Designing a nanobody against FlgB

The target is the flagellar basal body rod protein FlgB from Undibacterium.

Target sequence: MTHNLQSVTTATVGLALDAATLRHQAIANNIANVNTEGYVPVQINFASYMEQLEQLSAPTQGKGSQKHSIGQLELEPVFDVNGNPAKVSLDTEVAAMAHNTVQYQALIKALNRHYAIMSSAVTDGKK

Starting nanobody, numbered sequentially along the chain: QVQLQESGGGLVQPGGSLRLSCAASGSDDPIIEMGWYRQTPGNQRELVATISSGGRLNYADSLKGRFTISRENAENTVYLQMNSLKPEDTAIYYCKYILQTASFTLMEYWGQGTQVTVSS

Backbone model:
């Protein structure tokens, strides 16, 4: 019987993929609202991501993660040093979207390679 | 239409206390954050304190210990308790709410402001 090492690794990459997906949506929304009066730009809440990552990295402990929220990952408003909503810079957001896309593709490739390795090991292990 | 109404401002002597309140109406959108800001003539509006929907507090460093933000669970109301008031606290105090109006859209709304004057 295989340990849950495969599921912990897969869950960790899965969380990173979820974060990248959510970040893409946040950036797209910031770009779409660059000229919207009263809009507050959004980003992934880093603390919520780290909390979820720690829960996945503790194989003997399930910290009763909140179940119902679409966001085990949370969004947060982005403020400047004066407490005002940060000004959306289109150039910065577009660059962030491109960077996030590259990270997403790298994560997908890593996950596919992981499954290919695991699948090969199981096949060799006999039916 | 979202409407914010501040109250509780006024004239107070140095060392005195005031409690500001701000009530929101006109929307069922989830509240992400509530806060207080202040502005003196010729200056930008500055942060005083915020409280998130999850209860996380944030204060301007210079005001920590004298001002306390809180909210009423049963109402869309945020409070600012101001103690040990100094003449430099004289300003127009504004409340601000951040509401989630769509899945990834946060919008800020401001009150009309309430004057706080600290003088002997």

All structures and effects on binding described here are computed predictions, not measurements.

1. Q: If the F104L/L106W mutant were made, would it be expected to lose grip on the target? A: Yes, its predicted grip loosens sharply. In the starting nanobody's CDR3 loop, Phe104 rests against target Leu22, Gln25, Asn29 and Leu75, and Leu106 against target Val42 and Pro77. The mutant cannot be placed reliably. Leucine may underfill the first site, or tryptophan may crowd the second.

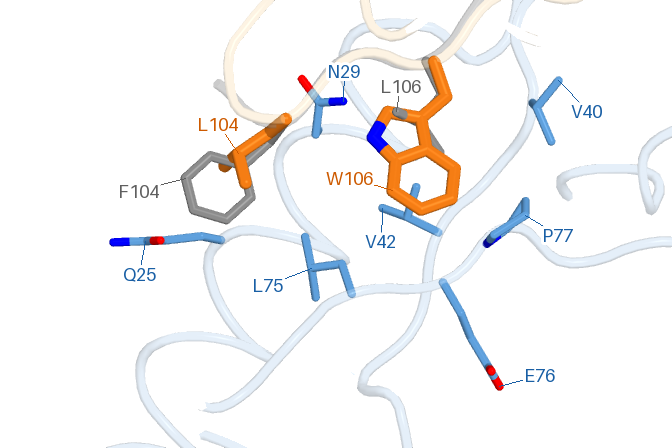
F104L/L106W near target Gln25, Asn29, Val42, Leu75 and Pro77, with old side chains gray, new ones orange and target residues blue. Throughout, dashed lines are the polar contacts of just the one model drawn; a bond that most other predictions lack is treated as absent in the text.

2. Q: How does E33R/T105W fare in prediction against the current lead, the starting design? A: It fares far worse. Binder Glu33, in CDR1, lies against target Phe79, while Thr105 hydrogen-bonds to target Asn29 and touches Tyr39. With no dependable model of the mutant, the cause is uncertain, though tryptophan lacks threonine's hydroxyl and needs much more room.

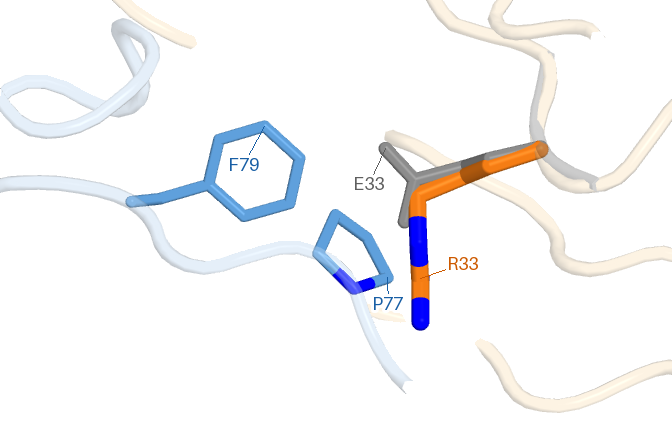
E33R, overlaid on the earlier design's pose, near target Pro77 and Phe79.

3. Q: Does M107Y/E108R raise, lower or preserve predicted binding? A: It lowers it greatly. Binder Met107 lies along target Thr36, Gly38 and Tyr39. Its neighbor Glu108 makes a backbone hydrogen bond with target Gly38 and touches Val40 and Pro85. The mutant's position is unresolved, and two bulkier side chains may fit poorly against this target loop.

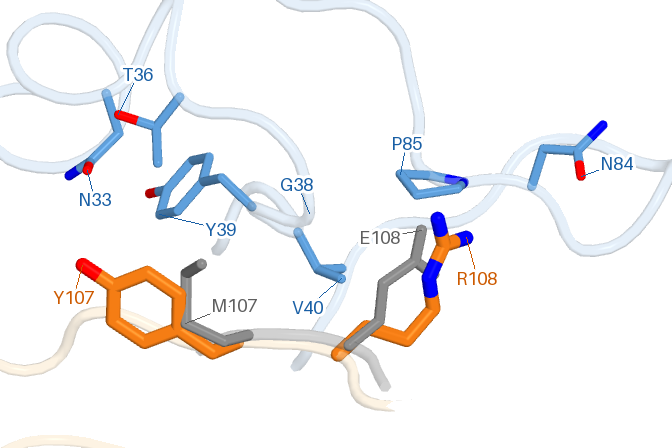
M107Y/E108R near target Thr36, Gly38, Tyr39, Val40 and Pro85.

4. Q: Is F104E/E108S predicted to outperform the current lead? A: No, it underperforms, and its placement is uncertain. Glutamate at binder position 104 puts a charge where a ring meets target Leu22 and Leu75, which is plausibly costly. Serine shortens the reach of position 108 toward target Val40 and Pro85, but its separate effect is unknown.

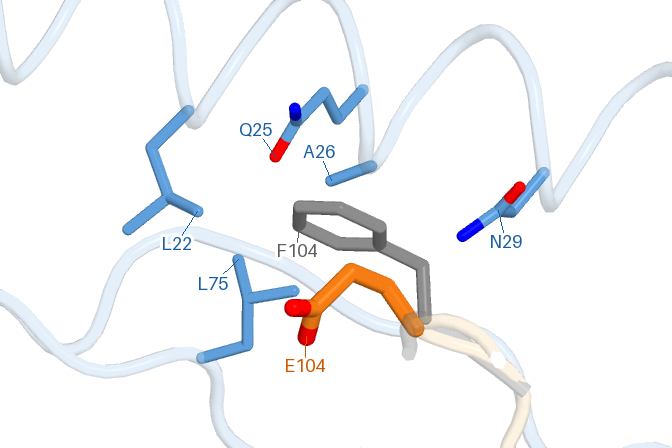
F104E near target Leu22, Gln25, Asn29 and Leu75.

5. Q: Should I98A/E108D be considered a predicted gain in binding? A: No, it is a large loss. Binder Ile98, in CDR3, covers target Val40 and Phe79, and alanine would leave much of that hydrophobic contact unmade. Aspartate keeps the charge of binder Glu108 on a shorter arm. No trustworthy complex emerges to show which replacement matters more.

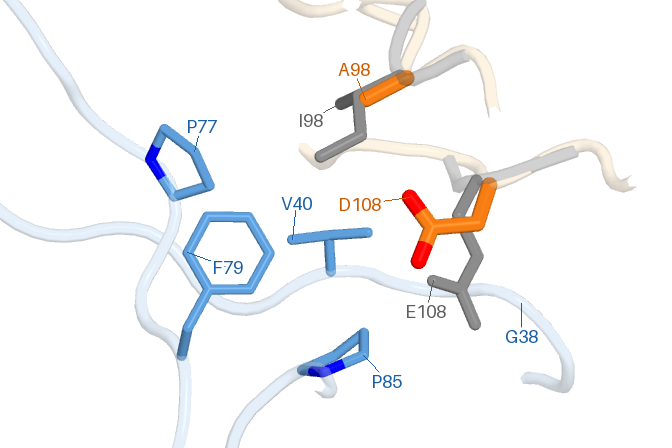
I98A/E108D, overlaid on the earlier design's pose, near target Gly38, Val40, Phe79 and Pro85.

6. Q: Would L106I/M107F be expected to loosen the nanobody's grip? A: Yes, considerably, and the mutant finds no clear position. Binder Leu106 forms a backbone hydrogen bond with target Val40, while Met107 follows the adjoining target loop. Both replacements stay hydrophobic, so shape may be the difficulty: isoleucine branches nearer the backbone, and phenylalanine is stiffer than methionine.

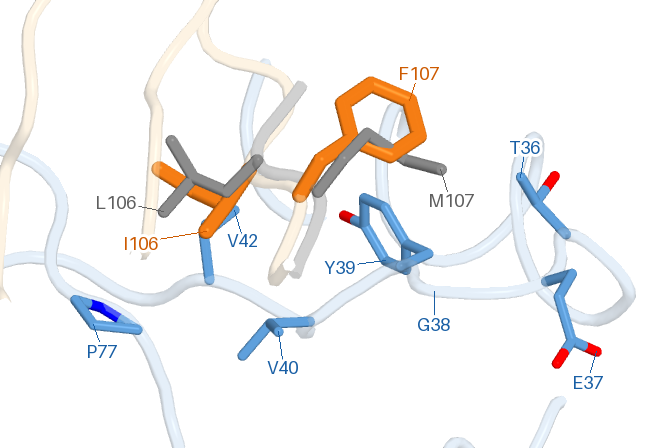
L106I/M107F near target Thr36, Tyr39, Val40, Val42 and Pro77.

7. Q: How does I98Y/M107I compare with the current lead in the model? A: It does much worse. Tyrosine may be too large for the place binder Ile98 occupies beside target Val40 and Phe79. Isoleucine may lack the reach of binder Met107 along target Thr36 and Tyr39. Both ideas are tentative, since the mutant's contacts cannot be established.

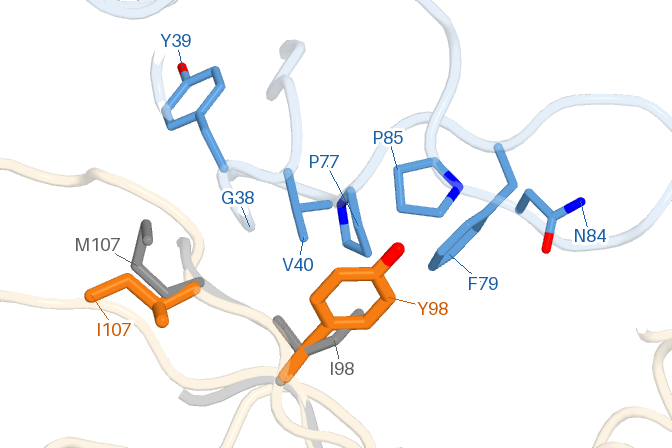
I98Y/M107I, overlaid on the earlier design's pose, near target Gly38, Tyr39, Val40 and Phe79.

8. Q: What does K96Q/M107Y do to predicted binding? A: It lowers it steeply, leaving no credible binding arrangement. Binder Lys96, at the base of CDR3, only grazes target Phe79 and Gly83, and glutamine removes its charge. Tyrosine again displaces the more closely engaged Met107, which casts suspicion on that replacement without isolating it.

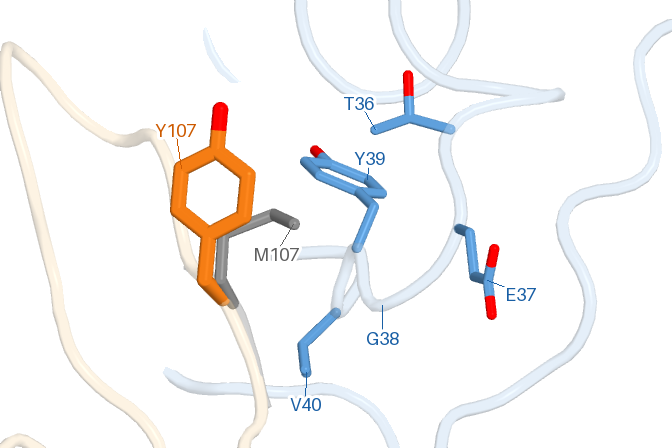
M107Y, overlaid on the earlier design's pose, near target Thr36, Gly38 and Tyr39.

9. Q: Is it correct to say that I32V/F104Y outperforms the current lead in prediction? A: No, it falls behind. Binder Ile32, in CDR1, just brushes target Pro77, and valine trims it by one carbon. Tyrosine adds a hydroxyl to the ring facing target Leu22 and Leu75. The mutant's placement is unreliable, and the old contacts do not explain why such modest changes hurt.

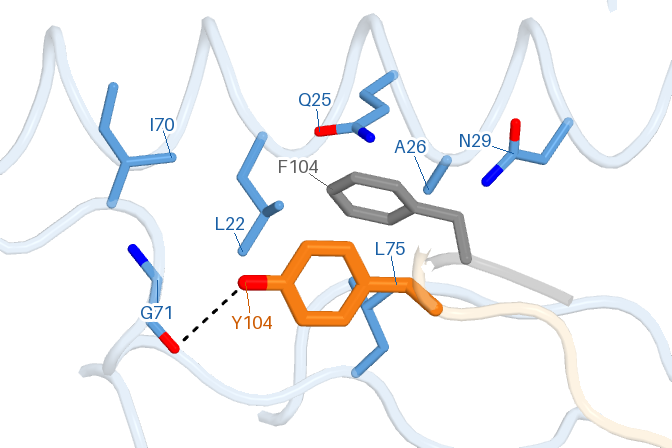
F104Y near target Leu22, Gln25, Asn29 and Leu75.

10. Q: Does T101V/S103R count as a predicted gain in binding? A: Yes, it gains and becomes the current lead. In CDR3, neither Thr101 nor Val101 contacts the target consistently. Binder Ser103 skims target Leu75, and the longer arginine also reaches Leu22, though only lightly. These faint contacts hardly explain the gain, which could instead involve the loop's shape.

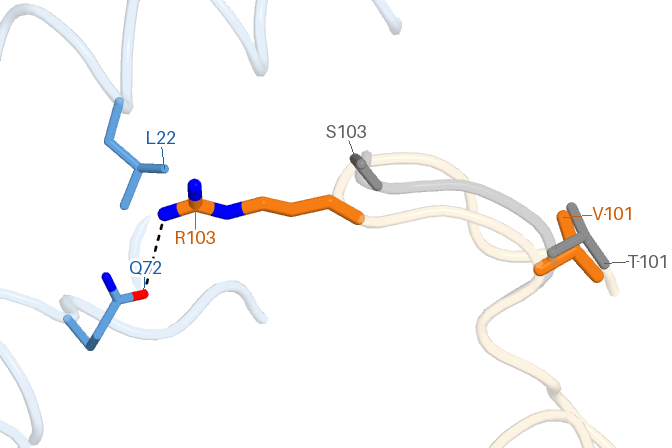
T101V/S103R near target Leu22 and Gln72.

11. Q: If E33M/M107Y were added to the new lead, would its modelled grip loosen? A: Yes, it would. Binder Met33 touches target Phe79 as glutamate does, and Phe104 gains contact with target Ala26. Binder Tyr107 keeps target Thr36 and Tyr39 but loses Gly38, suggesting that a rigid ring follows this loop less closely than methionine.

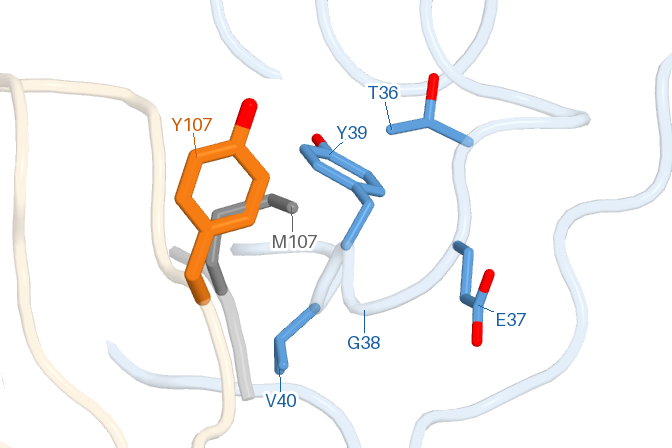
M107Y near target Thr36, Gly38 and Tyr39.

12. Q: How is R103E/E108V expected to fare against the current lead? A: Far worse. Binder Glu103 gives up arginine's light contacts with target Leu22 and Leu75. Val108 keeps the backbone bond to target Gly38 and adds contact with Phe79, while binder Ile32 and Glu33 lose target Pro77 and Phe79, respectively. The hydrogen bond to the target's Gly83 backbone passes from framework Tyr37 to Lys96, and Tyr37 now touches target Asn82. This rearrangement, which draws CDR1 out of contact, may outweigh the new contacts.

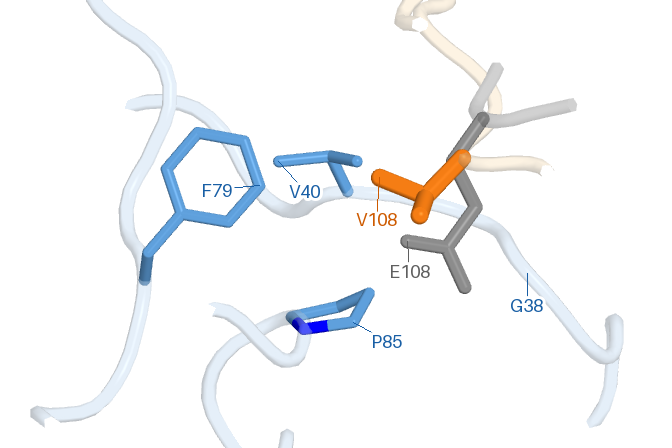
E108V near target Gly38, Val40, Phe79 and Pro85.

13. Q: Does F104Y/T105Y raise, lower or preserve computed binding? A: It lowers it markedly, and no convincing complex forms. Binder position 104 keeps an aromatic ring, but 105 trades a compact hydrogen-bond partner for target Asn29 for a long ring. As with tryptophan earlier, crowding beside target Asn29 and Tyr39 is a plausible cause.

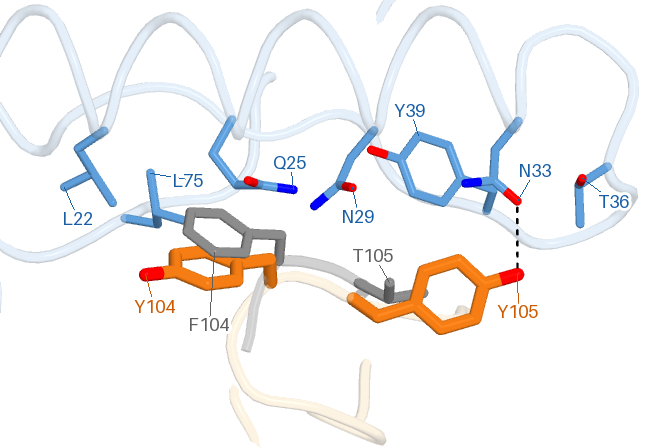
F104Y/T105Y near target Leu22, Asn29, Tyr39 and Leu75.

14. Q: Is R103I/E108P predicted to beat the current lead? A: No, it trails badly and has no settled position. Isoleucine replaces the binder arginine that brushes target Leu22 and Leu75. Proline at binder position 108 restricts the backbone and has no amide hydrogen to donate, so it could disrupt the pairing with target Gly38.

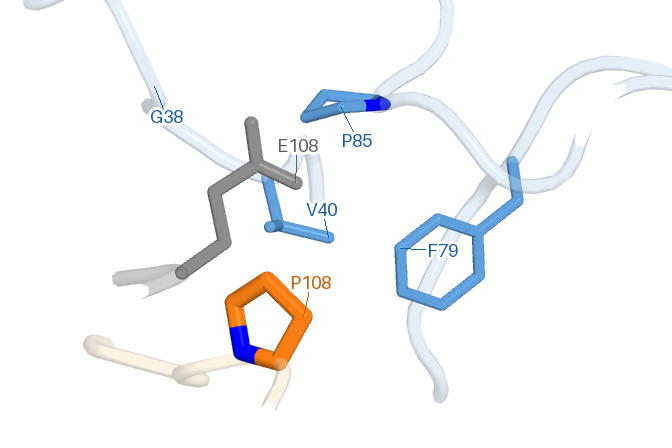
E108P near target Gly38, Val40, Phe79 and Pro85.

15. Q: Should E33H/M34S be regarded as a gain in predicted binding? A: Yes, and it is carried forward as the current lead. Binder His33 keeps the contact with target Phe79, and its ring may suit that aromatic partner better than a carboxylate does. Neighboring CDR1 position 34 has no lasting target contact as methionine or serine, so any contribution is probably indirect. Neither replacement can be credited alone.

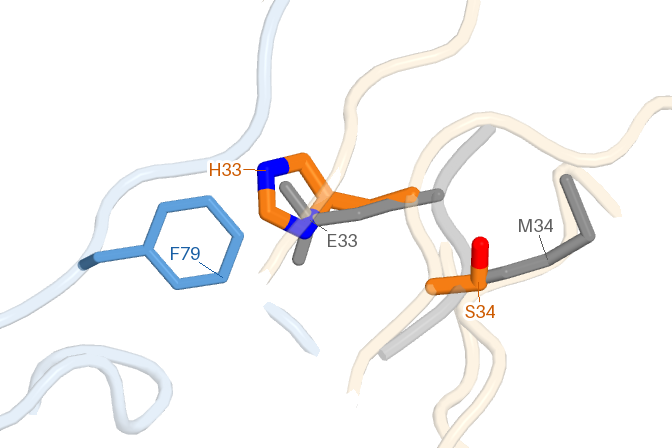
E33H/M34S near target Phe79.

16. Q: If F104Y/E108A were made in this lead, would it be expected to lose grip? A: No, its predicted grip tightens, and both replacements are kept. Binder Tyr104 preserves phenylalanine's contacts, including the backbone hydrogen bond to target Asn29. Ala108 retains the backbone bond to target Gly38 but releases Val40 and Pro85. Binder Lys96 now meets target Pro85, framework Tyr37 touches target Asn84, and the backbone of framework Arg45 hydrogen-bonds to Asn84. Alanine may let this target loop settle closer. F104Y also appears in two losing mutants, so its effect seems to depend on the accompanying changes.

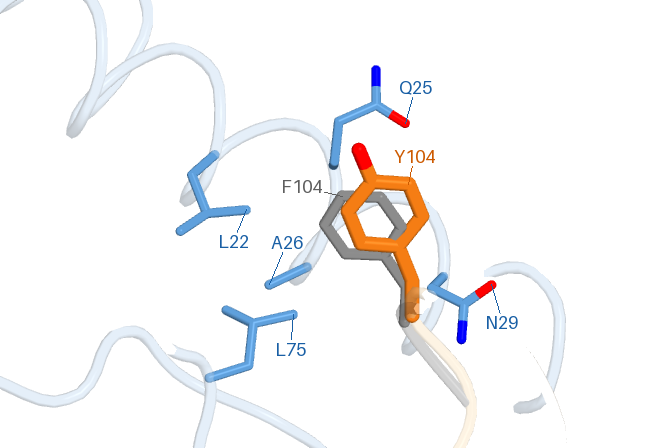
F104Y near target Leu22, Gln25, Asn29 and Leu75.

The best design overall carries E33H/M34S/T101V/S103R/F104Y/E108A. It is predicted to bind far better than the starting nanobody, with moderate confidence in the modelled interface.

Final sequence: QVQLQESGGGLVQPGGSLRLSCAASGSDDPIIHSGWYRQTPGNQRELVATISSGGRLNYADSLKGRFTISRENAENTVYLQMNSLKPEDTAIYYCKYILQVARYTLMAYWGQGTQVTVSS

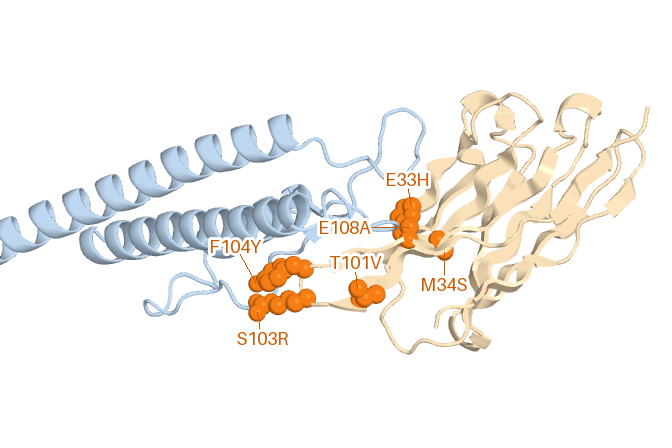
The final complex, with the target pale blue, the binder pale orange and the side chains that differ from the start shown as orange spheres.

The predictions favor a binder whose CDR3 residues 104 to 108 carry the interface, with backbone hydrogen bonds to target Asn29, Val40 and Gly38. They favor an aromatic ring at 104 against target Leu22 and Leu75, compact Thr105 bonding to Asn29, Leu106 against Val42 and Pro77, and flexible Met107 along Thr36 to Tyr39. Binder Ile98 and His33 cover target Phe79, while small Ala108 accompanies closer contact of the framework and Lys96 with target Gly83 to Pro85. Val101, Arg103 and Ser34 are favored without a clear explanation from contacts.

The predictions disfavor large rings at binder positions 105 to 107, resizing Ile98, and leucine or glutamate at 104. At 108, arginine, aspartate, serine, valine and proline all appear only in losing mutants. Because every mutant pairs two replacements, these preferences are firmer for the combinations than for any single residue.